Designing a minibinder against an Actinomyces helix-turn-helix protein

A surface that mixes leucines and prolines with charged side chains and exposed backbone poses a chemical problem: a binder has to cover the nonpolar parts without stranding polar groups away from water. The site considered here, on an HTH cro/C1-type domain-containing protein from Actinomyces, was such a surface.

The target sequence was: MSEGDGAVRSGEFKTWRERLGLTISTMAALLGVSETTVKAWDKGRHRIPVGAAEEVELLRAYTRRCVDAVVDAATQAETPMVLVWHLTEEMPPGPARTLGATWWRAVAAAAQERVSGIAIGYAAELDEVTGSRDRTLSEAIGPSVLPPPK

The starting minibinder, 91 residues long, was: MSDKEEALRRAREYFRRSAGRRPVILKVRARSLRLRLEILEAVYRWAKEKGVYVLAPPLGREVFLFFPPEAKDEVVRLVEEVIEEFERRRR

In silico complex, binder last:
Amino acid sequence: MSEGDGAVRSGEFKTWRERLGLTISTMAALLGVSETTVKAWDKGRHRIPVGAAEEVELLRAYTRRCVDAVVDAATQAETPMVLVWHLTEEMPPGPARTLGATWWRAVAAAAQERVSGIAIGYAAELDEVTGSRDRTLSEAIGPSVLPPPK
Amino acid sequence: MSDKEEALRRAREYFRRSAGRRPVILKVRARSLRLRLEILEAVYRWAKEKGVYVLAPPLGREVFLFFPPEAKDEVVRLVEEVIEEFERRRR
Repeated sequence: MSEGDGAVRSGEFKTWRERLGLTISTMAALLGVSETTVKAWDKGRHRIPVGAAEEVELLRAYTRRCVDAVVDAATQAETPMVLVWHLTEEMPPGPARTLGATWWRAVAAAAQERVSGIAIGYAAELDEVTGSRDRTLSEAIGPSVLPPPK
Repeated sequence: MSDKEEALRRAREYFRRSAGRRPVILKVRARSLRLRLEILEAVYRWAKEKGVYVLAPPLGREVFLFFPPEAKDEVVRLVEEVIEEFERRRR
């Protein structure tokens, strides 16, 4: 399915960036453009190029697959918990860290909308449920469940 | 002073504190976001399997891979393989 010329309106771009939990800085880095460019797209001052719009669709599609993976893991768990972090620097190394902590929290929230029994928490909060940090790290759903970006 | 230079400095320091040693940095130019994501996935999967600490901050149209010096040949080979396969699929 092709979006064609001008397929992504500035309002859609901003809406999708925010829904994905991608900061202006992270989106700029991922698309290989300046933060000033992303700000201009957000504000409607410049048309989003077709190539950038296609890359946004790639990110949206990948994020949907990531949400599906979290949902799948959650439906198999007796006590579904998703571990999230305050800062990207706190995340374990991996592709999800590249997308960032706010992106991962957005994935968790989207999964929770589909499986309302999911608990989302920081490690200390989930430790209260599991009884220990080791159990939290082994039992909570983290980015290790995510599919490859293809 | 650039955002990229600062991000690289922070990533180098984080690697040193986390891995306890200085990294080697490989810069890979890959204009395609899909290719950059495939490189990231492949390298992190490899790193997990090998028990090697790797870090890859998001830095525009390049992939910067931080890893221990002894992993260099394998990381280079892996990245080349990913790029070759990506190019093959595009034909």

All structures and binding effects described here were computed, and none was measured.

In the starting model, the binder's second helix supplied much of the interface. Its L33 lay against target L30, E55 and L59, its R36 hydrogen-bonded to the backbone of target L30, and its L37, E41 and Y44 met target prolines. From the first helix, binder Y14 reached target E89 and R97, while the second strand ran past target T98. Each step altered the working design, meaning the best one found up to that point, and all substitutions were in the binder.

Step 1 combined L to F at position 40, A to G at position 56 and P to V at position 58. Predicted binding weakened greatly, and no reliable complex emerged. All three original residues had met target T98: L40 from the second helix, and A56 and P58 from the second strand, the alanine through a backbone hydrogen bond. A bulkier ring beside a more flexible strand may have disrupted this patch, but no single substitution could be blamed.

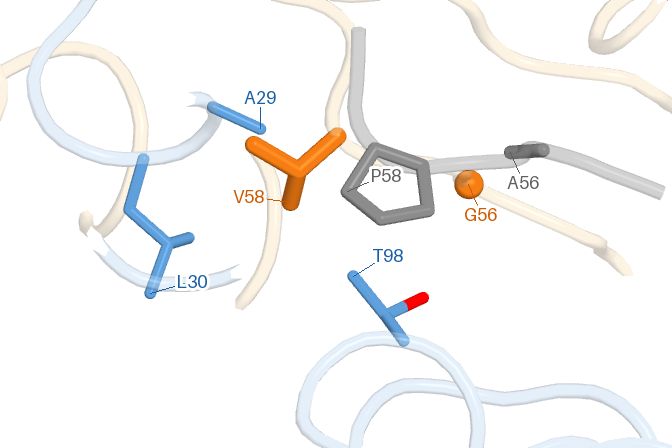
P to V at position 58 and A to G at position 56, with old side chains in gray, new ones in orange and target A29, L30 and T98 in blue. Here and below, any dashes link polar atoms that lie close in one sampled model; the discussion ignores those that don't recur across predictions.

In step 2, with P to I at position 58 alone, the binder was predicted to hold the target more firmly. Proline had touched target T98, whereas isoleucine reached both T98 and L30, suggesting that a larger, branched hydrocarbon bridged them better. Binder L40 also gained contact with target P95, although binder R61 lost its hold on target G32. The substitution entered the working design.

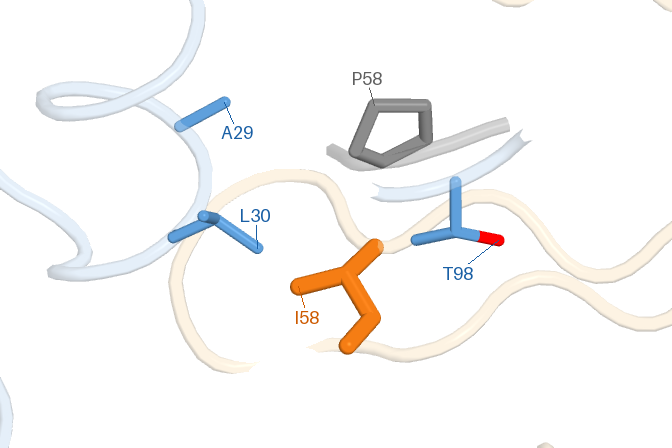
P to I at position 58, with target A29, L30 and T98.

Step 3 brought M to Y at position 1, E to R at position 13 and E to S at position 41, which together made the binder superior in predicted binding. Positions 1 and 13 had no lasting target contact before or after. On the second helix, E41 had rested against target P148 and P149, while serine touched only P149, and binder E38 lost contact with target K150. Removing a charge from beside the nonpolar proline rings may have outweighed those losses. All three substitutions were carried forward.

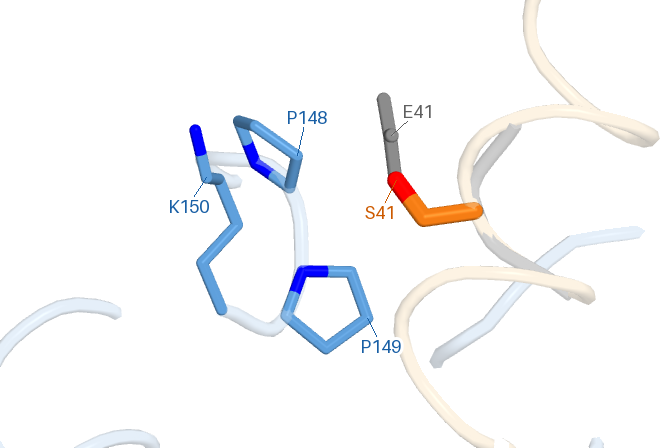
E to S at position 41, with target P148, P149 and K150.

Step 4 introduced R to K at position 31, L to P at position 33 and R to D at position 36. The computed effect on binding was strongly negative, and the binder could not be placed with confidence. Loop residue R31 had only grazed target E55, but L33 had touched target E55 and L59, and R36 had bonded to the backbone of target L30. Proline lacks a backbone amide hydrogen, and aspartate cannot donate hydrogen bonds as arginine does, so either might have undone the anchoring of the second helix.

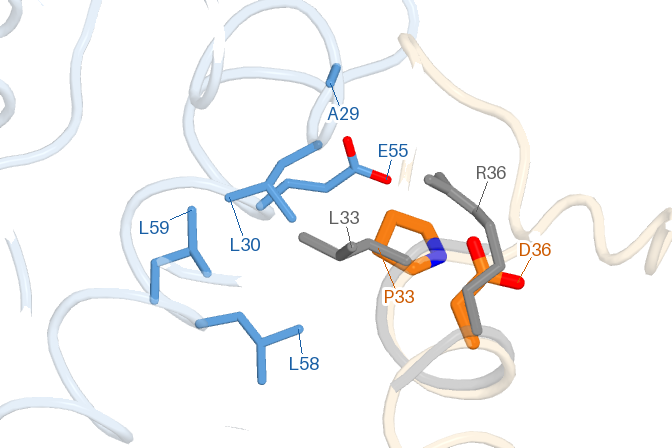
L to P at position 33 and R to D at position 36, overlaid on the earlier design's pose, with target L30, E55 and L59.

Step 5 changed Y to R at position 14, L to Y at position 33, R to Y at position 36 and E to S at position 38. The prediction was for much weaker binding, with no dependable bound arrangement. Binder E38 had scarcely met target P149, so the likelier causes were the loss of the ring against target R97 or crowding by the new tyrosines around target L30 and E55.

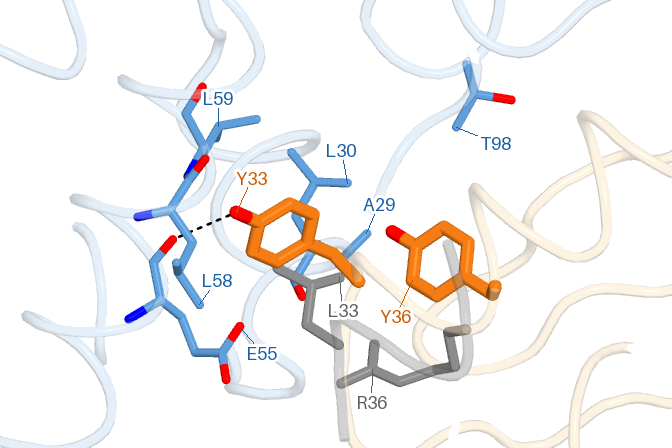
L to Y at position 33 and R to Y at position 36, with target L30, E55 and L59.

In step 6, with Y to F at position 14, the binder was expected to hold the target about as firmly as before. Removing the hydroxyl cost the hydrogen bond to the backbone of target E89, while the ring stayed against target R97. That bond apparently added little, as often happens when water can satisfy the same groups. The working design kept tyrosine.

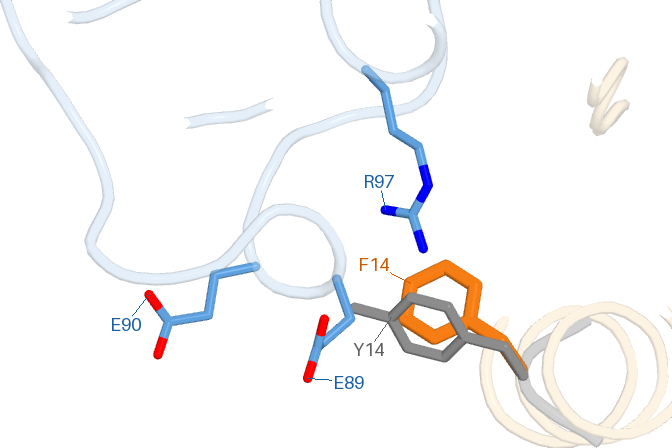
Y to F at position 14, with target E89, E90 and R97.

Step 7 joined R to Y at position 34, R to L at position 45 and Y to Q at position 53, leaving the binder far inferior in modelled binding. On the second helix, R34 had touched target L58. Tyrosine kept that contact, added target Y62, P149 and K150, and hydrogen-bonded to target R65 and the backbone of L58 and Y62. Position 45 stayed clear of the target. However, the loop residue at 53 lost target P93, as did binder L55. Uncovering that proline may have been costly, though the contacts did not fully explain so large a fall.

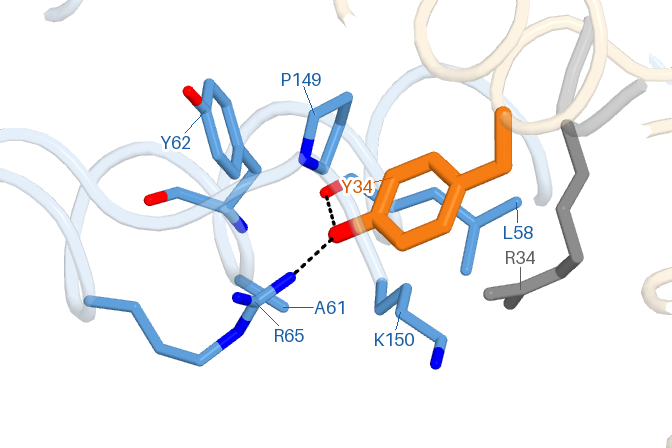
R to Y at position 34, with target L58, Y62, R65, P149 and K150.

Step 8 comprised D to T at position 3, E to A at position 38, Y to V at position 53 and I to N at position 58. The predicted effect was negative. Threonine removed a like-charge pairing with target E35, alanine gave up a marginal touch on target P149, and valine failed to reach target P93, which binder Y14 now met. Asparagine lay against target A29, L30 and T98 and bonded to the backbone of T26. The cost of burying a polar amide, or of losing the ring at 53, may have exceeded any gains.

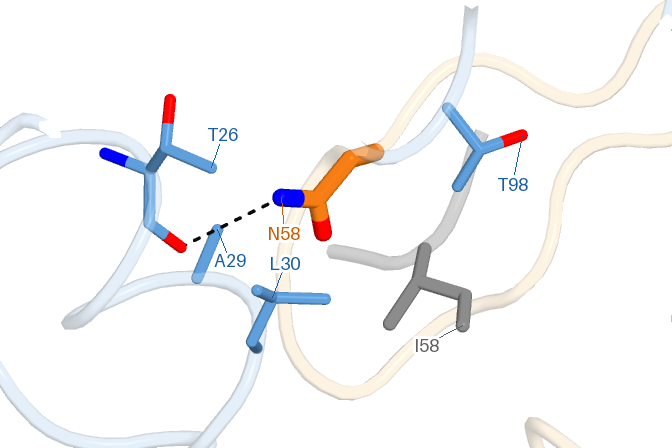
I to N at position 58, with target T26, A29, L30 and T98.

Step 9 changed Y to A at position 14, L to P at position 33, R to E at position 34 and R to N at position 61. Computed binding weakened sharply. Alanine hardly reached target R97. Proline still touched target E55 but lost the backbone hydrogen bond to it, along with the contact with target L59. Position 34 traded target L58 for K150, and position 61 lost its faint touch on target G32. The reduced coverage at 14 and 33 offered a plausible explanation.

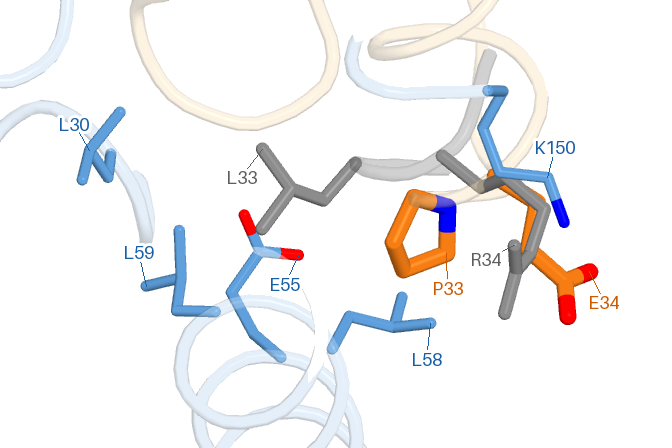
L to P at position 33 and R to E at position 34, with target E55, L58, L59 and K150.

In step 10, with L to A at position 33, L to I at position 55 and I to A at position 58, the binder was predicted to hold the target far less firmly, and its placement became uncertain. Binder L55 had lain against target P93 and R97, and isoleucine altered its shape. The alanines removed hydrocarbon that had covered target L59, L30 and T98, probably leaving too little to fill the interface.

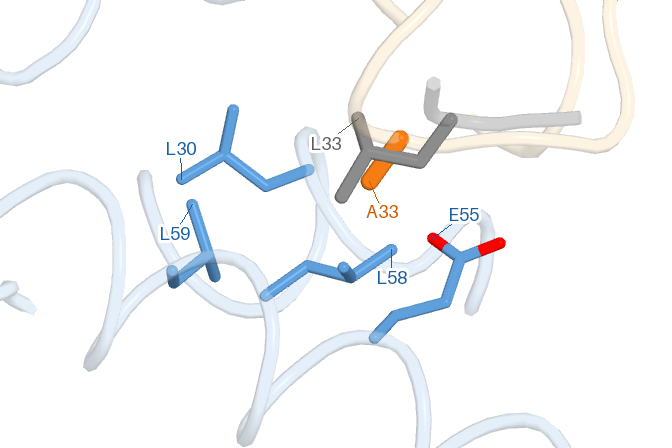
L to A at position 33, with target L30, E55, L58 and L59.

Step 11 combined Y to F at position 14, S to A at position 32, P to I at position 57 and R to H at position 61. In predicted binding, the result was superior to the working design. Phenylalanine gave up the bond to target E89 but met both P93 and R97. Loop positions 32 and 61 remained marginal, and strand position 57 made no lasting contact. Elsewhere, binder Y44 gained a hydrogen bond to the backbone of target G94, and binder E38 regained target K150. Since phenylalanine alone had been neutral, its companions probably contributed, perhaps by adjusting how the binder sat. All four were kept.

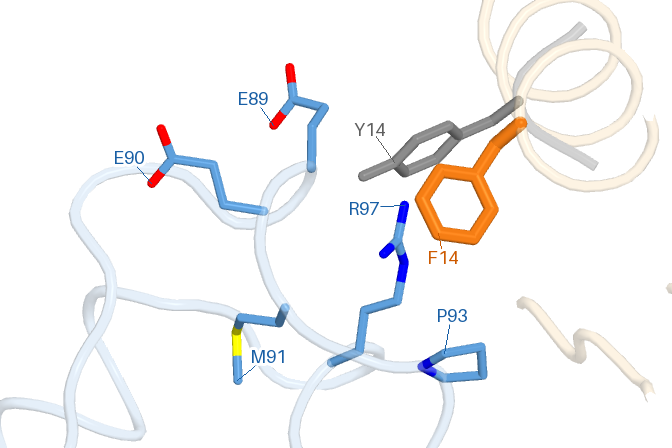
Y to F at position 14, with target E89, M91, P93 and R97.

In step 12, the modelled effect of L to R at position 33 was strongly negative, and no trustworthy complex remained. Leucine had nestled among target L30, E55 and L59, with its backbone bonded to E55. Although a nearby glutamate might seem to invite arginine, this spot appeared to need a hydrocarbon that could be buried between the target's leucines.

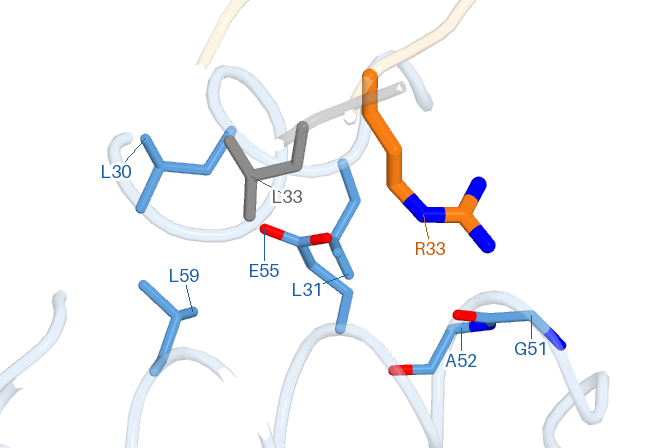
L to R at position 33, with target L30, L31, E55 and L59.

Step 13 changed E to Q at position 38, and predicted binding was essentially unchanged. Both side chains rested against target K150 from the second helix, which suggested that the negative charge mattered little there. Glutamate stayed in the working design.

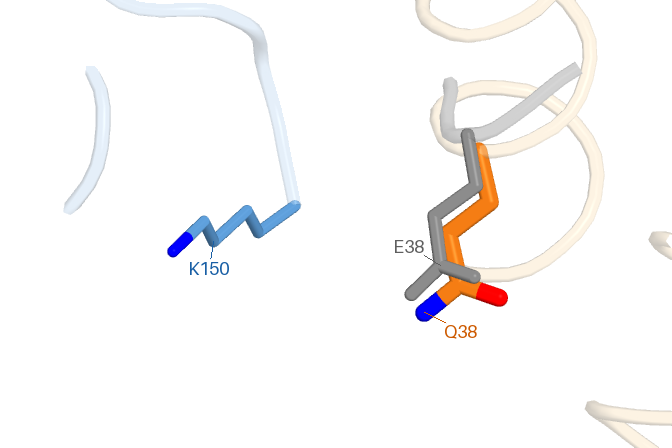
E to Q at position 38, with target K150.

In step 14, with S to E at position 41, the binder was expected to hold the target less firmly. The restored glutamate touched target P148 as well as P149, and binder L33 gained target L58, so added contact did not mean a better design. This reversal isolated one part of step 3 and supported the inference that a carboxylate paid a price for shedding water beside the prolines. Serine was retained.

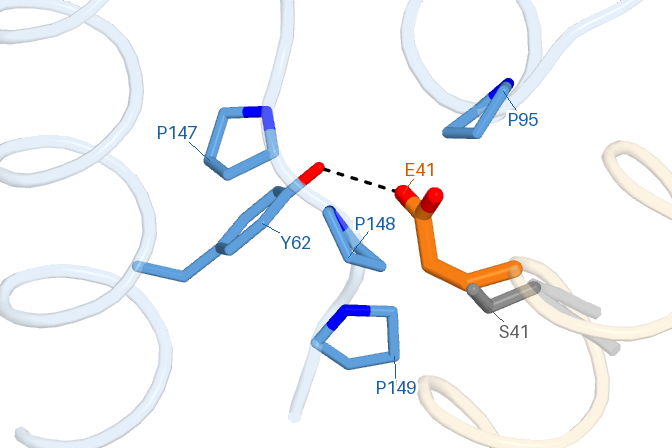
S to E at position 41, with target P95, P147, P148 and P149.

Step 15 brought F to M at position 14, R to K at position 36, L to K at position 37 and V to Q at position 54. These made the binder far inferior in computed binding, with no convincing position on the target. Binder F14 had covered target P93 and R97, R36 had bonded to target L30, L37 had met target P149, and V54 had brushed target P93. Placing a charge beside P149 was one possible cause among several.

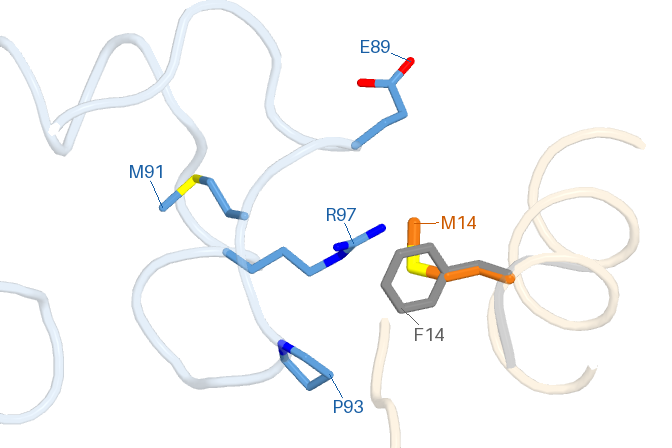
F to M at position 14, overlaid on the earlier design's pose, with target E89, M91, P93 and R97.

Step 16 introduced L to F at position 33, S to H at position 41, Y to I at position 44 and I to V at position 58. The predicted effect was strongly negative, and the complex could not be modelled reliably. Larger rings may have crowded the target leucines near binder position 33 and target P149 near 41. Alternatively, the smaller residues may have uncovered target P93, G94 and P95 at position 44, or target L30 and T98 at position 58.

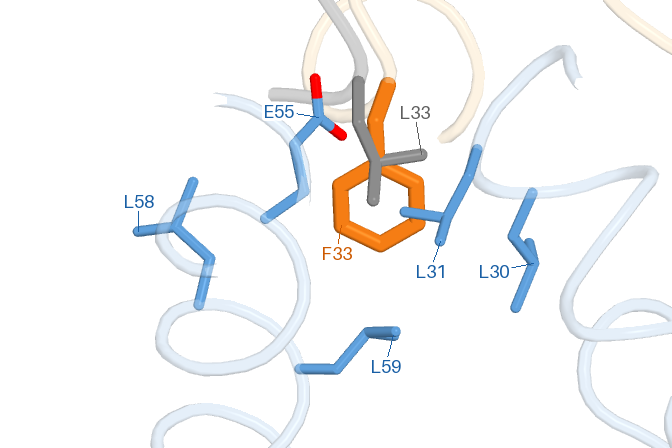
L to F at position 33, with target L30, E55, L58 and L59.

Step 17 changed K to A at position 4, and computed binding stayed about the same. Neither residue at this first-helix position engaged the target, and the substitution was not adopted.

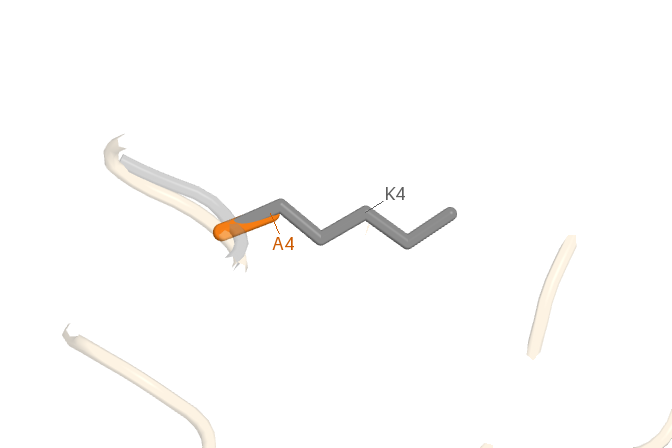
K to A at position 4, with no target residue near enough to be drawn.

In step 18, with F to A at position 67, the binder was predicted to hold the target about as firmly. This third-strand position made no lasting target contact in either form, although binder L55 gained contact with target R97. The result said little about whether the ring helped the binder fold, and phenylalanine was kept.

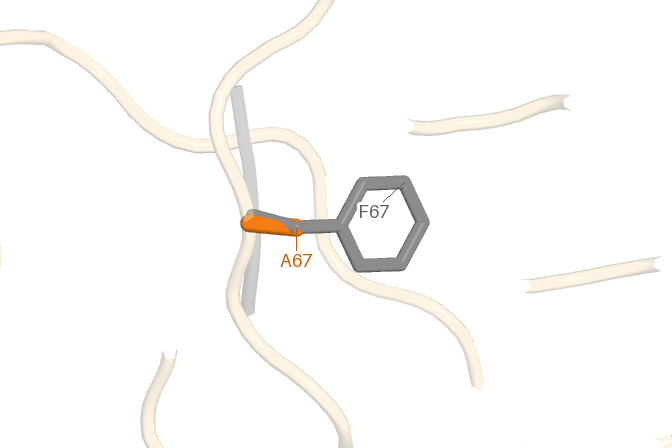
F to A at position 67, with no target residue near enough to be drawn.

The best design overall came from step 11 and carried the substitutions of steps 2, 3 and 11. Its predicted binding was far better than that of the start, and its interface was modelled with confidence.

Its sequence was: YSDKEEALRRARRFFRRSAGRRPVILKVRARALRLRLEILSAVYRWAKEKGVYVLAIILGHEVFLFFPPEAKDEVVRLVEEVIEEFERRRR

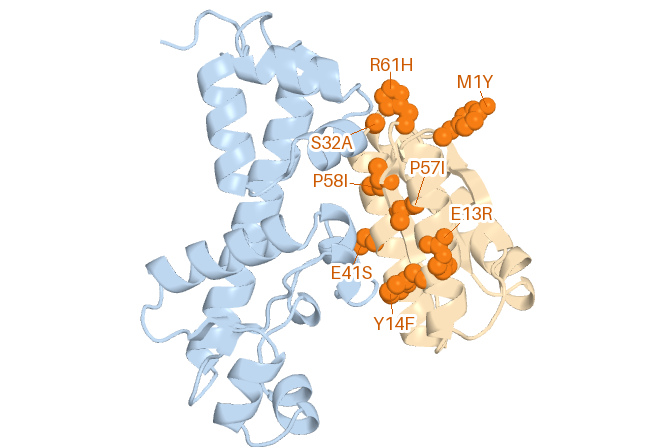
The whole final complex, with the target in pale blue, the binder in pale orange and side chains that differ from the start as orange spheres.

The predictions favored a binder that covered this target's leucines and prolines with well-fitted nonpolar side chains. The clearest cases were leucine at position 33, against target L30 and L59, and isoleucine at 58, bridging target L30 and T98. At 41, beside target P149, small neutral serine was preferred to glutamate. Either tyrosine or phenylalanine served at 14, and either glutamate or glutamine at 38. Less directly, grouped substitutions supported keeping binder Y44 and Y53 around target P93, binder L37 and L40 as hydrocarbon contacts, and binder R36 as a donor to the target backbone. The predictions argued against arginine at 33 and against every combination that replaced that leucine or shrank the isoleucine at 58, and they did not reliably reward extra contacts or hydrogen bonds.